Student: Our target is a bacterial DUF6924 domain-containing protein, possibly just one domain of it.

Target sequence: MPRIGDTEQAVVLRTDFSDEACWRSVRAEVLAETVDGFRAYVDVIEDPAFDGLGTDEVLAAVGDDYRWGYLVVGDRVTMTEAEHPFLVLDLLHERGRSFRALPREIQSIENNLSIANMDFSEFADSASPDGVFRGFE

Starting minibinder: MSKRIFRKYTFALMALRHSLEDEEAEEYRDLVRNLNAGDKEIPQEELEKYYEKYEKIAEEVKDNPLVYLGAQVVLDLIKEKMEENQ

The predicted pose of the binder on its target:
């Protein structure tokens, strides 16, 4: 059974392995520097043992030693939806609460959540009606 | 609170984080997260040591306005926490 342990940075977890070209593209977008030179500080986990895990299984895979208050997941929805939205899971305040986020928005989510400059709910409450966070208004 | 204000502080804190070597960047992330969220008590003696450390960092980076702003934000957060403990 796969496990997410004590990682050096917040995790972006891959759970769908059906499309390597798509994954490579969205992964690069998540990791890309903004025009201002800022980037997401994340550990990307691409272990095939996570292939096909749903949200409840992912939550169960998070070890007690995982010290980040959230988790980012690239899943089937990320691979198949046109905007490639990542799943963002709360682990700290309302465990299991989620929203979707565009790949380009992972940078600001990480930059603020990893230092608690903002709360998970500030992003989740700003998602569009379809559940996708596309930036603040 | 405007989107531009959040990005300004985010850019300054990010610029400082990026300017630090690996172990300092990790310590910085953990310190700032704890100052903002209050997950763990930081003893007053440790706060004082961090304040002195970030004063030195601020002096070292004062020629880079964005990084310097980041250091000043951290100093303000430490000072606020020290005052809460009194």

Where is the site?

Tutor: It spans the target's helical residues E110, N111, N112, S114, I115 and E122, and loops around E8, F38, W68 and N117. Every structure and binding outcome here is a computer prediction, not a measurement. Each variant is compared with the parent sequence, meaning the best binder so far.

Student: Is the binder's H18L+V32F variant predicted to bind less or more avidly?

Tutor: The start has no reliable docking, so contacts are unknown for its H18, in helix 1, and V32, in helix 2. Less avidly, by prediction. The docking stays uncertain, and neither swap can be singled out.

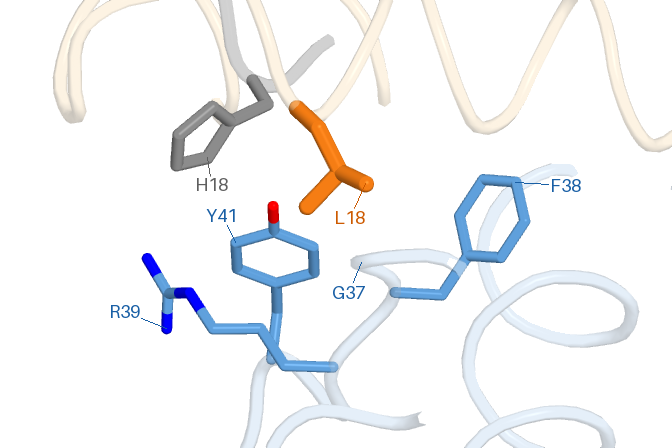
H18L near target G37, F38, R39 and Y41, with the old side chain gray, the new one orange and target residues blue. Only one of the repeated predictions is pictured each time, with dashes for its possible hydrogen bonds; a bond that most other predictions lack is treated as absent in the text.

Student: Describe the modelled binding of R29M+N36V.

Tutor: Neither of these helix 2 positions has a dependable partner in the parent sequence. Modelled binding is weaker, with no trustworthy placement to explain why.

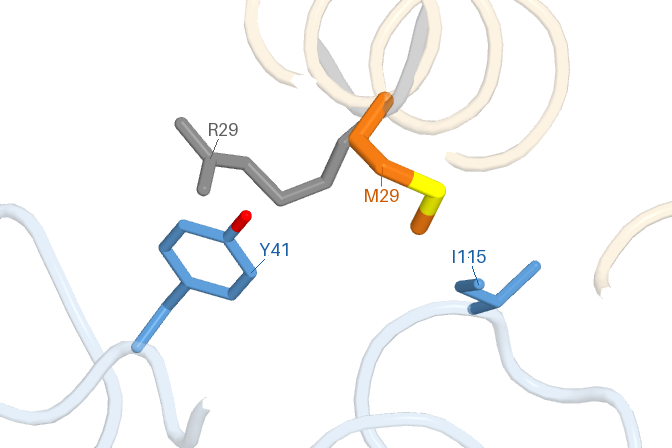
R29M near target Y41 and I115, with the old binder laid onto the new pose.

Student: Is F6M expected to bind less well?

Tutor: The contacts of binder F6, in helix 1, are likewise unknown. No, it should bind about as well in the model, and its placement remains unresolved.

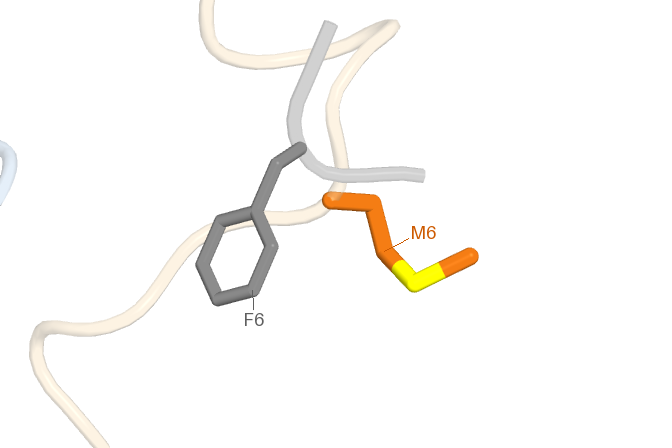
F6M, with the old binder laid onto the new pose and no target residue close enough to draw.

Student: Does E26K push predicted affinity up or down?

Tutor: Binder E26 sits in helix 2, with no assignable partner. Up, by a large margin. K26 forms a salt bridge with target E8, so the charge reversal probably turns repulsion into attraction. This becomes the parent sequence.

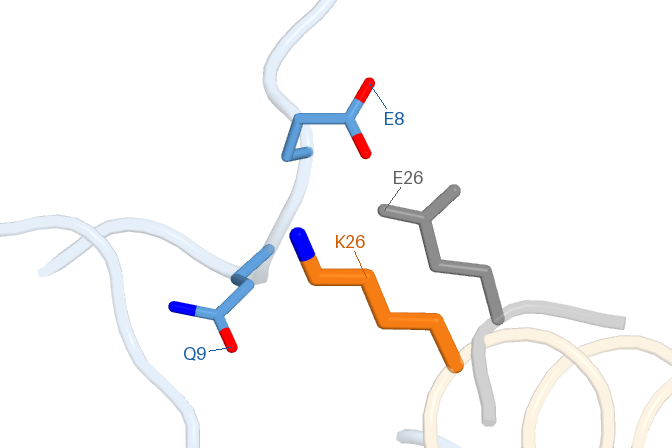
E26K beside target E8 and Q9.

Student: If we introduce V32Y, should we expect improvement?

Tutor: Binder V32 rests against target I115. No, expect a decline. Tyrosine keeps that contact and hydrogen-bonds to target N117, but binder T10 loses its packing there, and binder N36 lets go of target I115 and A116. The larger ring may crowd its neighbours.

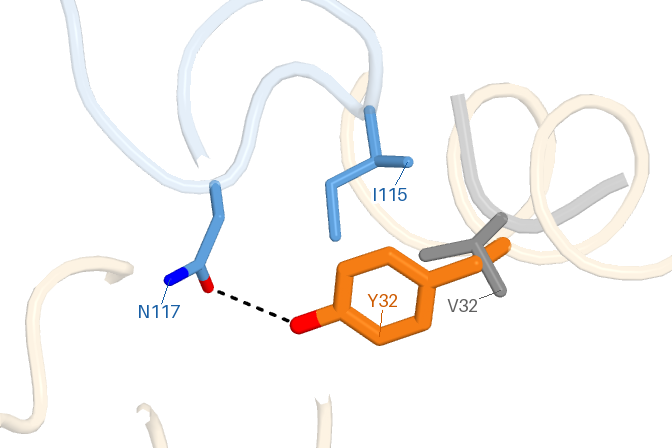
V32Y beside target I115 and N117.

Student: Does R4V+K26N bind less or more avidly in the model?

Tutor: Binder R4, in helix 1, pairs with target D119, and binder K26 with target E8. Far less avidly, as modelled. The docking becomes unreliable, plausibly because both salt bridges go, though their shares cannot be separated.

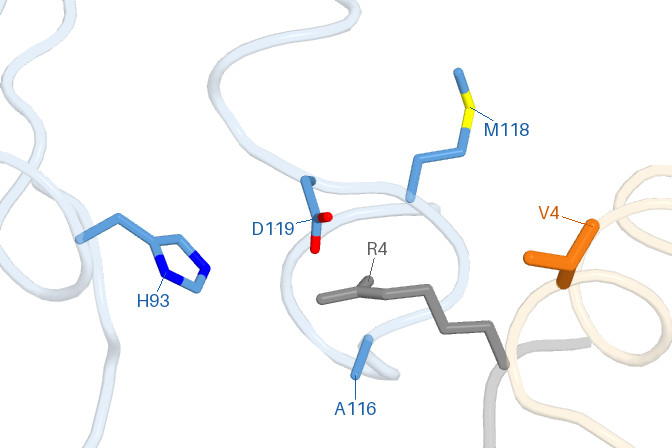
R4V near target H93, A116, M118 and D119, with the variant laid onto the earlier pose.

Student: How does F6R compare with the parent sequence?

Tutor: Binder F6 makes no lasting contact with the target. The variant is predicted to bind more tightly, and is carried forward. R6 only grazes target N117, so the benefit may be indirect: binder K3 gains a salt bridge to target D119, binder R7 leans on target E122, and binder T10 trades packing for a hydrogen bond to target N117.

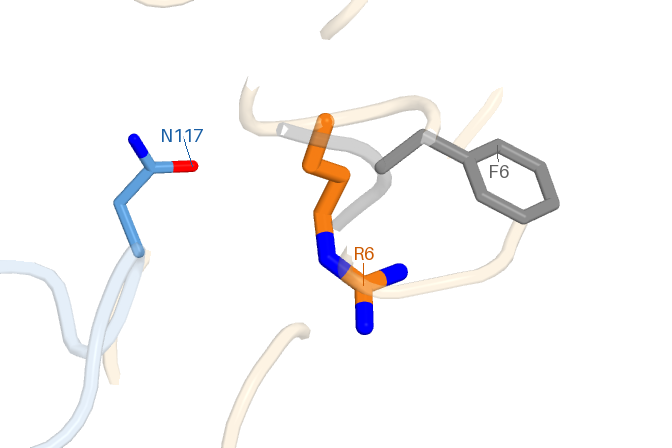
F6R beside target N117.

Student: Is R7P predicted to bind less well?

Tutor: Binder R7, in helix 1, lies against target M118 and E122 and forms a salt bridge with the latter. Yes, the prediction is far worse. Proline holds no steady contact, the binder shifts, and its bridges to target D119 and E8 vanish too. Lacking a backbone NH, proline may also distort the helix.

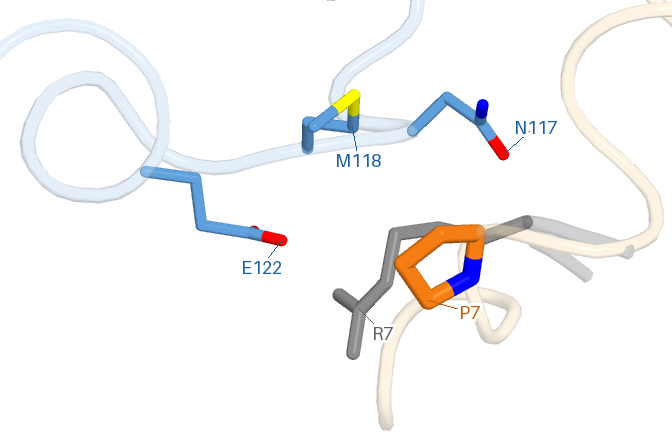
R7P near target N117, M118 and E122.

Student: Which way does T10Y move computed affinity?

Tutor: Binder T10, in helix 1, hydrogen-bonds to target N117. Down. Tyrosine instead bonds to target Q107 and N111 and touches N112. Binder L13 and M14 reach target I115, but binder R7 and A15 lose packing against target E122 and F38. Accommodating the ring seems to cost more than it earns.

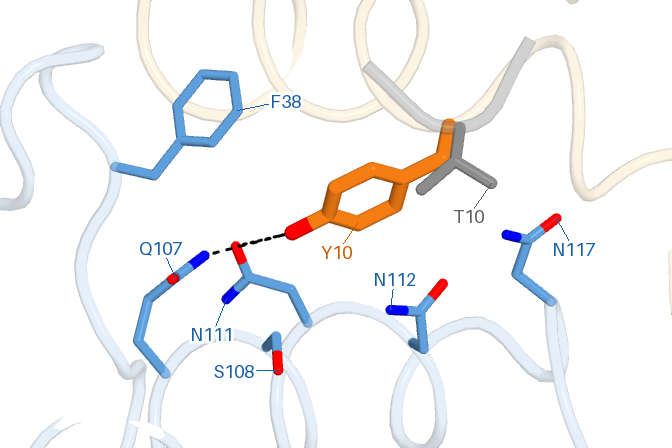
T10Y among target F38, Q107, N111, N112 and N117.

Student: Should we expect R33L to improve the binder?

Tutor: Binder R33, in helix 2, contacts target W68, S114 and I115 and hydrogen-bonds to the S114 backbone. No, expect no meaningful change. Leucine still covers target W68 and I115, suggesting that nonpolar contact matters more here than the hydrogen bond. The parent sequence keeps R33.

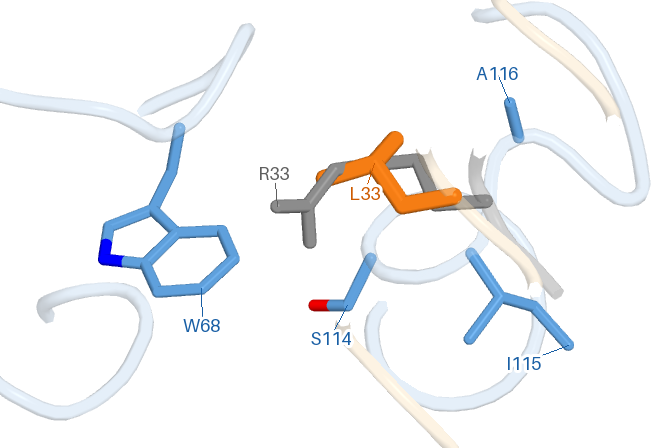
R33L beside target W68, S114, I115 and A116.

Student: Is D22P modelled as binding less or more avidly?

Tutor: Binder D22, in helix 2, has a salt bridge to target R39. About equally avidly, by prediction. Proline finds no stable partner, so that bridge looks dispensable, and proline is often tolerated near the start of a helix.

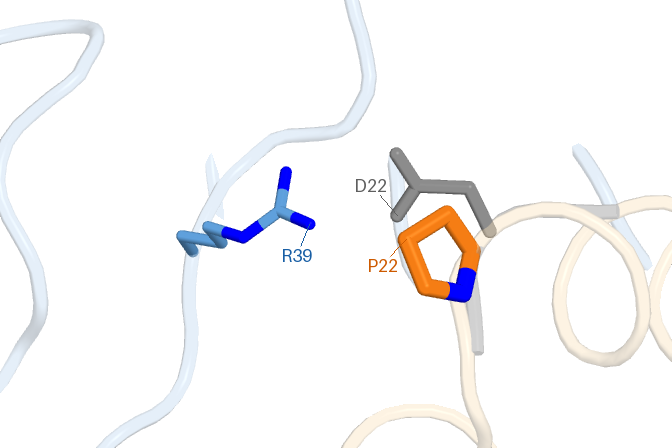
D22P beside target R39.

Student: Describe how R7L+R17I fares.

Tutor: Binder R7 engages target M118 and E122, while binder R17, further along helix 1, lies on target Y41 and pairs with target E110. Predicted binding is far weaker. L7 touches target M118 and F136, and I17 keeps target Y41. Losing the two charges may be responsible, although binder R6 and R29 take over the bridges, so the contacts explain this only partly.

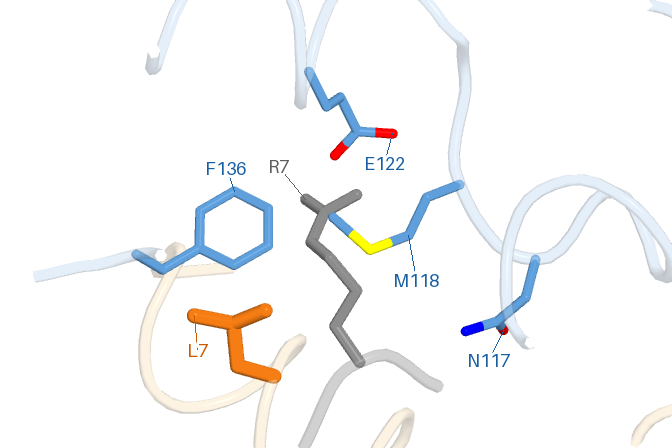
R7L near target N117, M118, E122 and F136.

Student: Does R6N bind less well in the predictions?

Tutor: Binder R6 merely brushes target N117. Yes, it is predicted to bind far less well. Asparagine makes no persistent contact, binder K3 loses target D119, and binder R7 moves its packing from target E122 to F136. Positive charge probably suits this acidic patch, though the direct contacts hardly explain so large a drop.

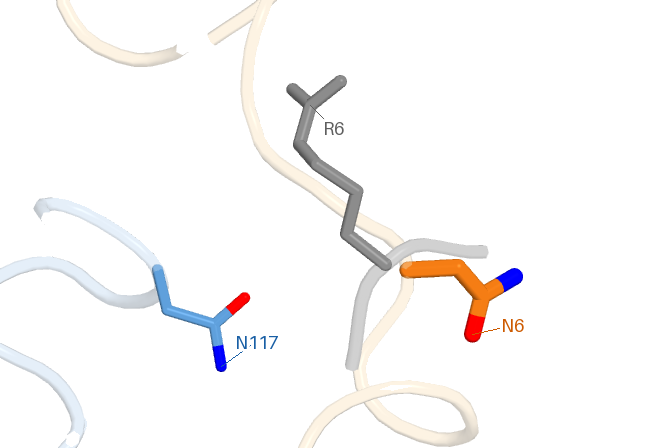
R6N beside target N117.

Student: Would M14T+H18Y send expected affinity up or down?

Tutor: In helix 1, binder M14 nestles against target F38 and N111. Binder H18 meets target F38 and Y41 and hydrogen-bonds to the backbone of target R39. Sharply down, and no credible docking remains. Threonine may be too small and polar, or tyrosine too bulky, but the pair cannot tell us which.

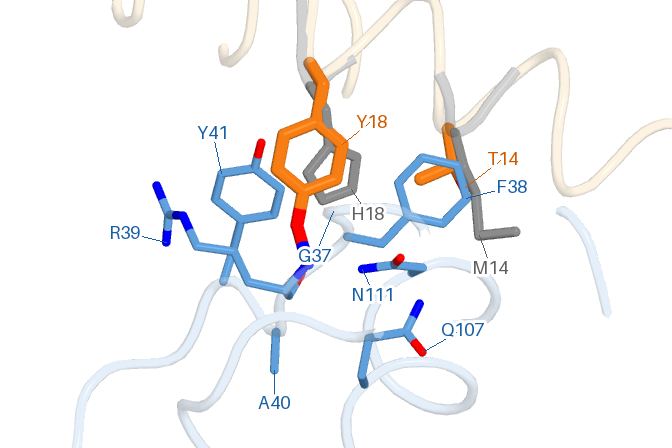
M14T+H18Y near target F38, R39, Y41 and N111.

Student: With H18I, should we expect improvement?

Tutor: Binder H18 has those same two aromatic neighbours and its backbone bond. No, expect a large decline. Isoleucine touches target G37 and F38 but loses target Y41 and the bond to target R39, while binder A15 leaves target F38. Histidine's combination of a compact ring and hydrogen bonding probably fits this loop.

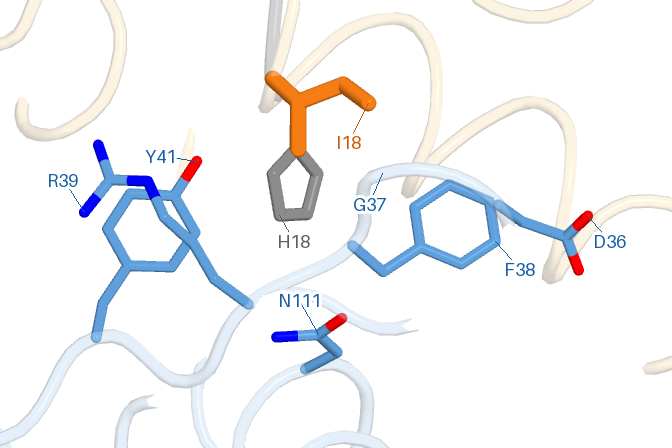
H18I among target G37, F38, R39 and Y41.

Student: Is D30Y predicted to bind less or more avidly?

Tutor: Binder D30, in helix 2, only skims target R67 and W68. Far less avidly, the model suggests, with no settled placement. The acid may complement target R67, or the ring may not fit, but such slight contacts leave the cause unclear.

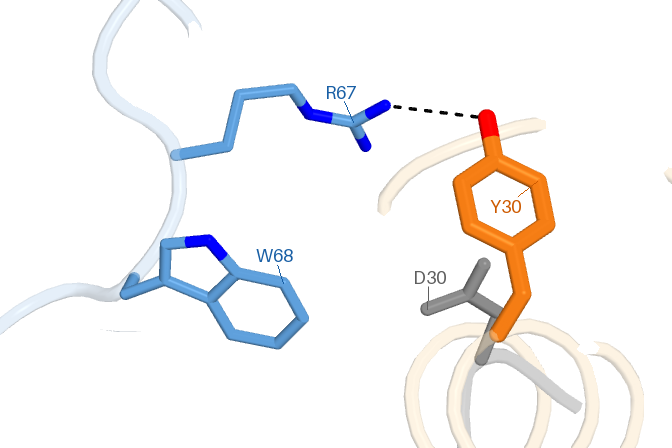
D30Y beside target R67 and W68.

Student: How does M14I+K26R compare with the parent sequence?

Tutor: Binder M14 contacts target F38 and N111, and binder K26 bridges to target E8. Computed binding is tighter, and both swaps are kept. I14 retains the same partners, while R26 adds packing to its salt bridge. Binder R6 replaces R7 in pairing with target E122, binder T10 gains packing and a backbone hydrogen bond with target N117, and binder K3 loses target D119. A snugger fit is plausible, but neither swap earns the credit alone.

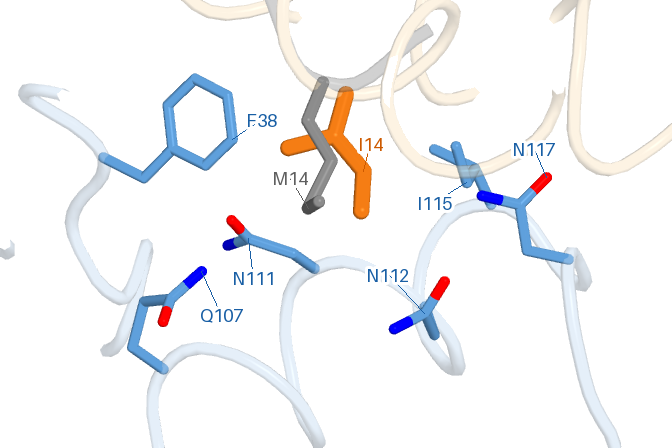
M14I among target F38, N111, I115 and N117.

Student: Is R26K+R33W expected to bind less well?

Tutor: Binder R26 lies against target E8 and pairs with it, while binder R33 contacts target W68, I115 and the S114 backbone. No, about as well, by prediction. Lysine keeps the bridge, tryptophan covers target I115 and A116, and binder R29 loses its own bridge to target E8. The swaps may be neutral or may offset each other, and neither is kept.

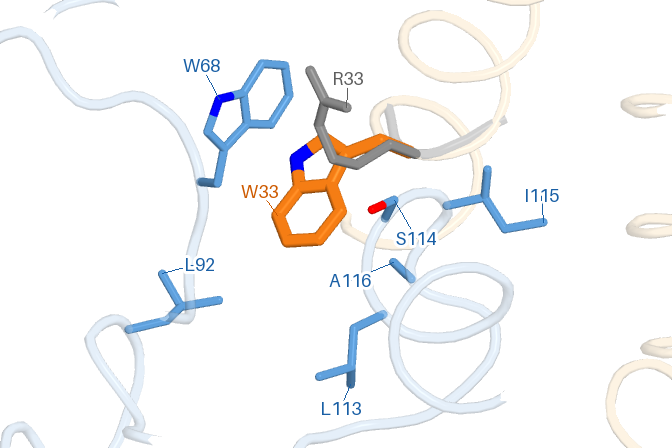
R33W near target W68, S114, I115 and A116.

Student: Does L13N push modelled affinity up or down?

Tutor: Binder L13, in helix 1, scarcely reaches target I115 and N117. Neither direction, it seems. Asparagine hydrogen-bonds to target N117, and binder Y28 gains contact with target I115. The new bond may only repay the cost of displacing water.

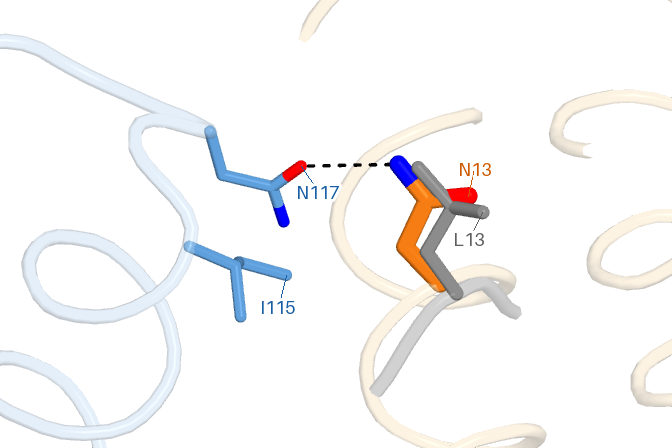
L13N beside target I115 and N117.

Student: Which variant ranks best overall?

Tutor: The one carrying F6R+M14I+E26R relative to the start, with far better predicted binding and a confidently modelled interface.

Its sequence: MSKRIRRKYTFALIALRHSLEDEEAREYRDLVRNLNAGDKEIPQEELEKYYEKYEKIAEEVKDNPLVYLGAQVVLDLIKEKMEENQ

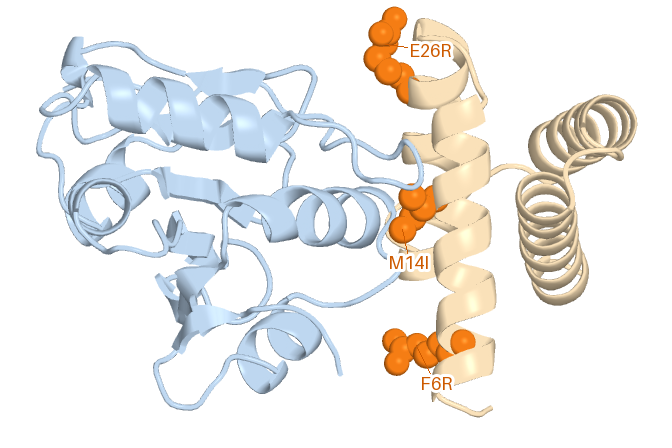
The final complex, with the target pale blue, the binder pale orange and the side chains that differ from the start as orange spheres.

Student: What does this target want from a binder?

Tutor: The predictions favor a closely packed centre flanked by positive charges. On binder helix 1, F11, I14 and A15 supply nonpolar surface around target F38, H18 adds a ring that bonds to the target backbone, and a small, polar T10 meets target N117. On binder helix 2, R29, V32 and R33 cover target I115, while N36 bonds to its backbone. Binder R6, R17 and R26 pair with target E122, E110 and E8 respectively, and lysine also serves at 26.

Binder positions 13, 22 and 33 appear more forgiving. The predictions argue against an acid at 26, tyrosine at 10, 30 or 32, proline at 7, replacing H18, and stripping the arginines from helix 1.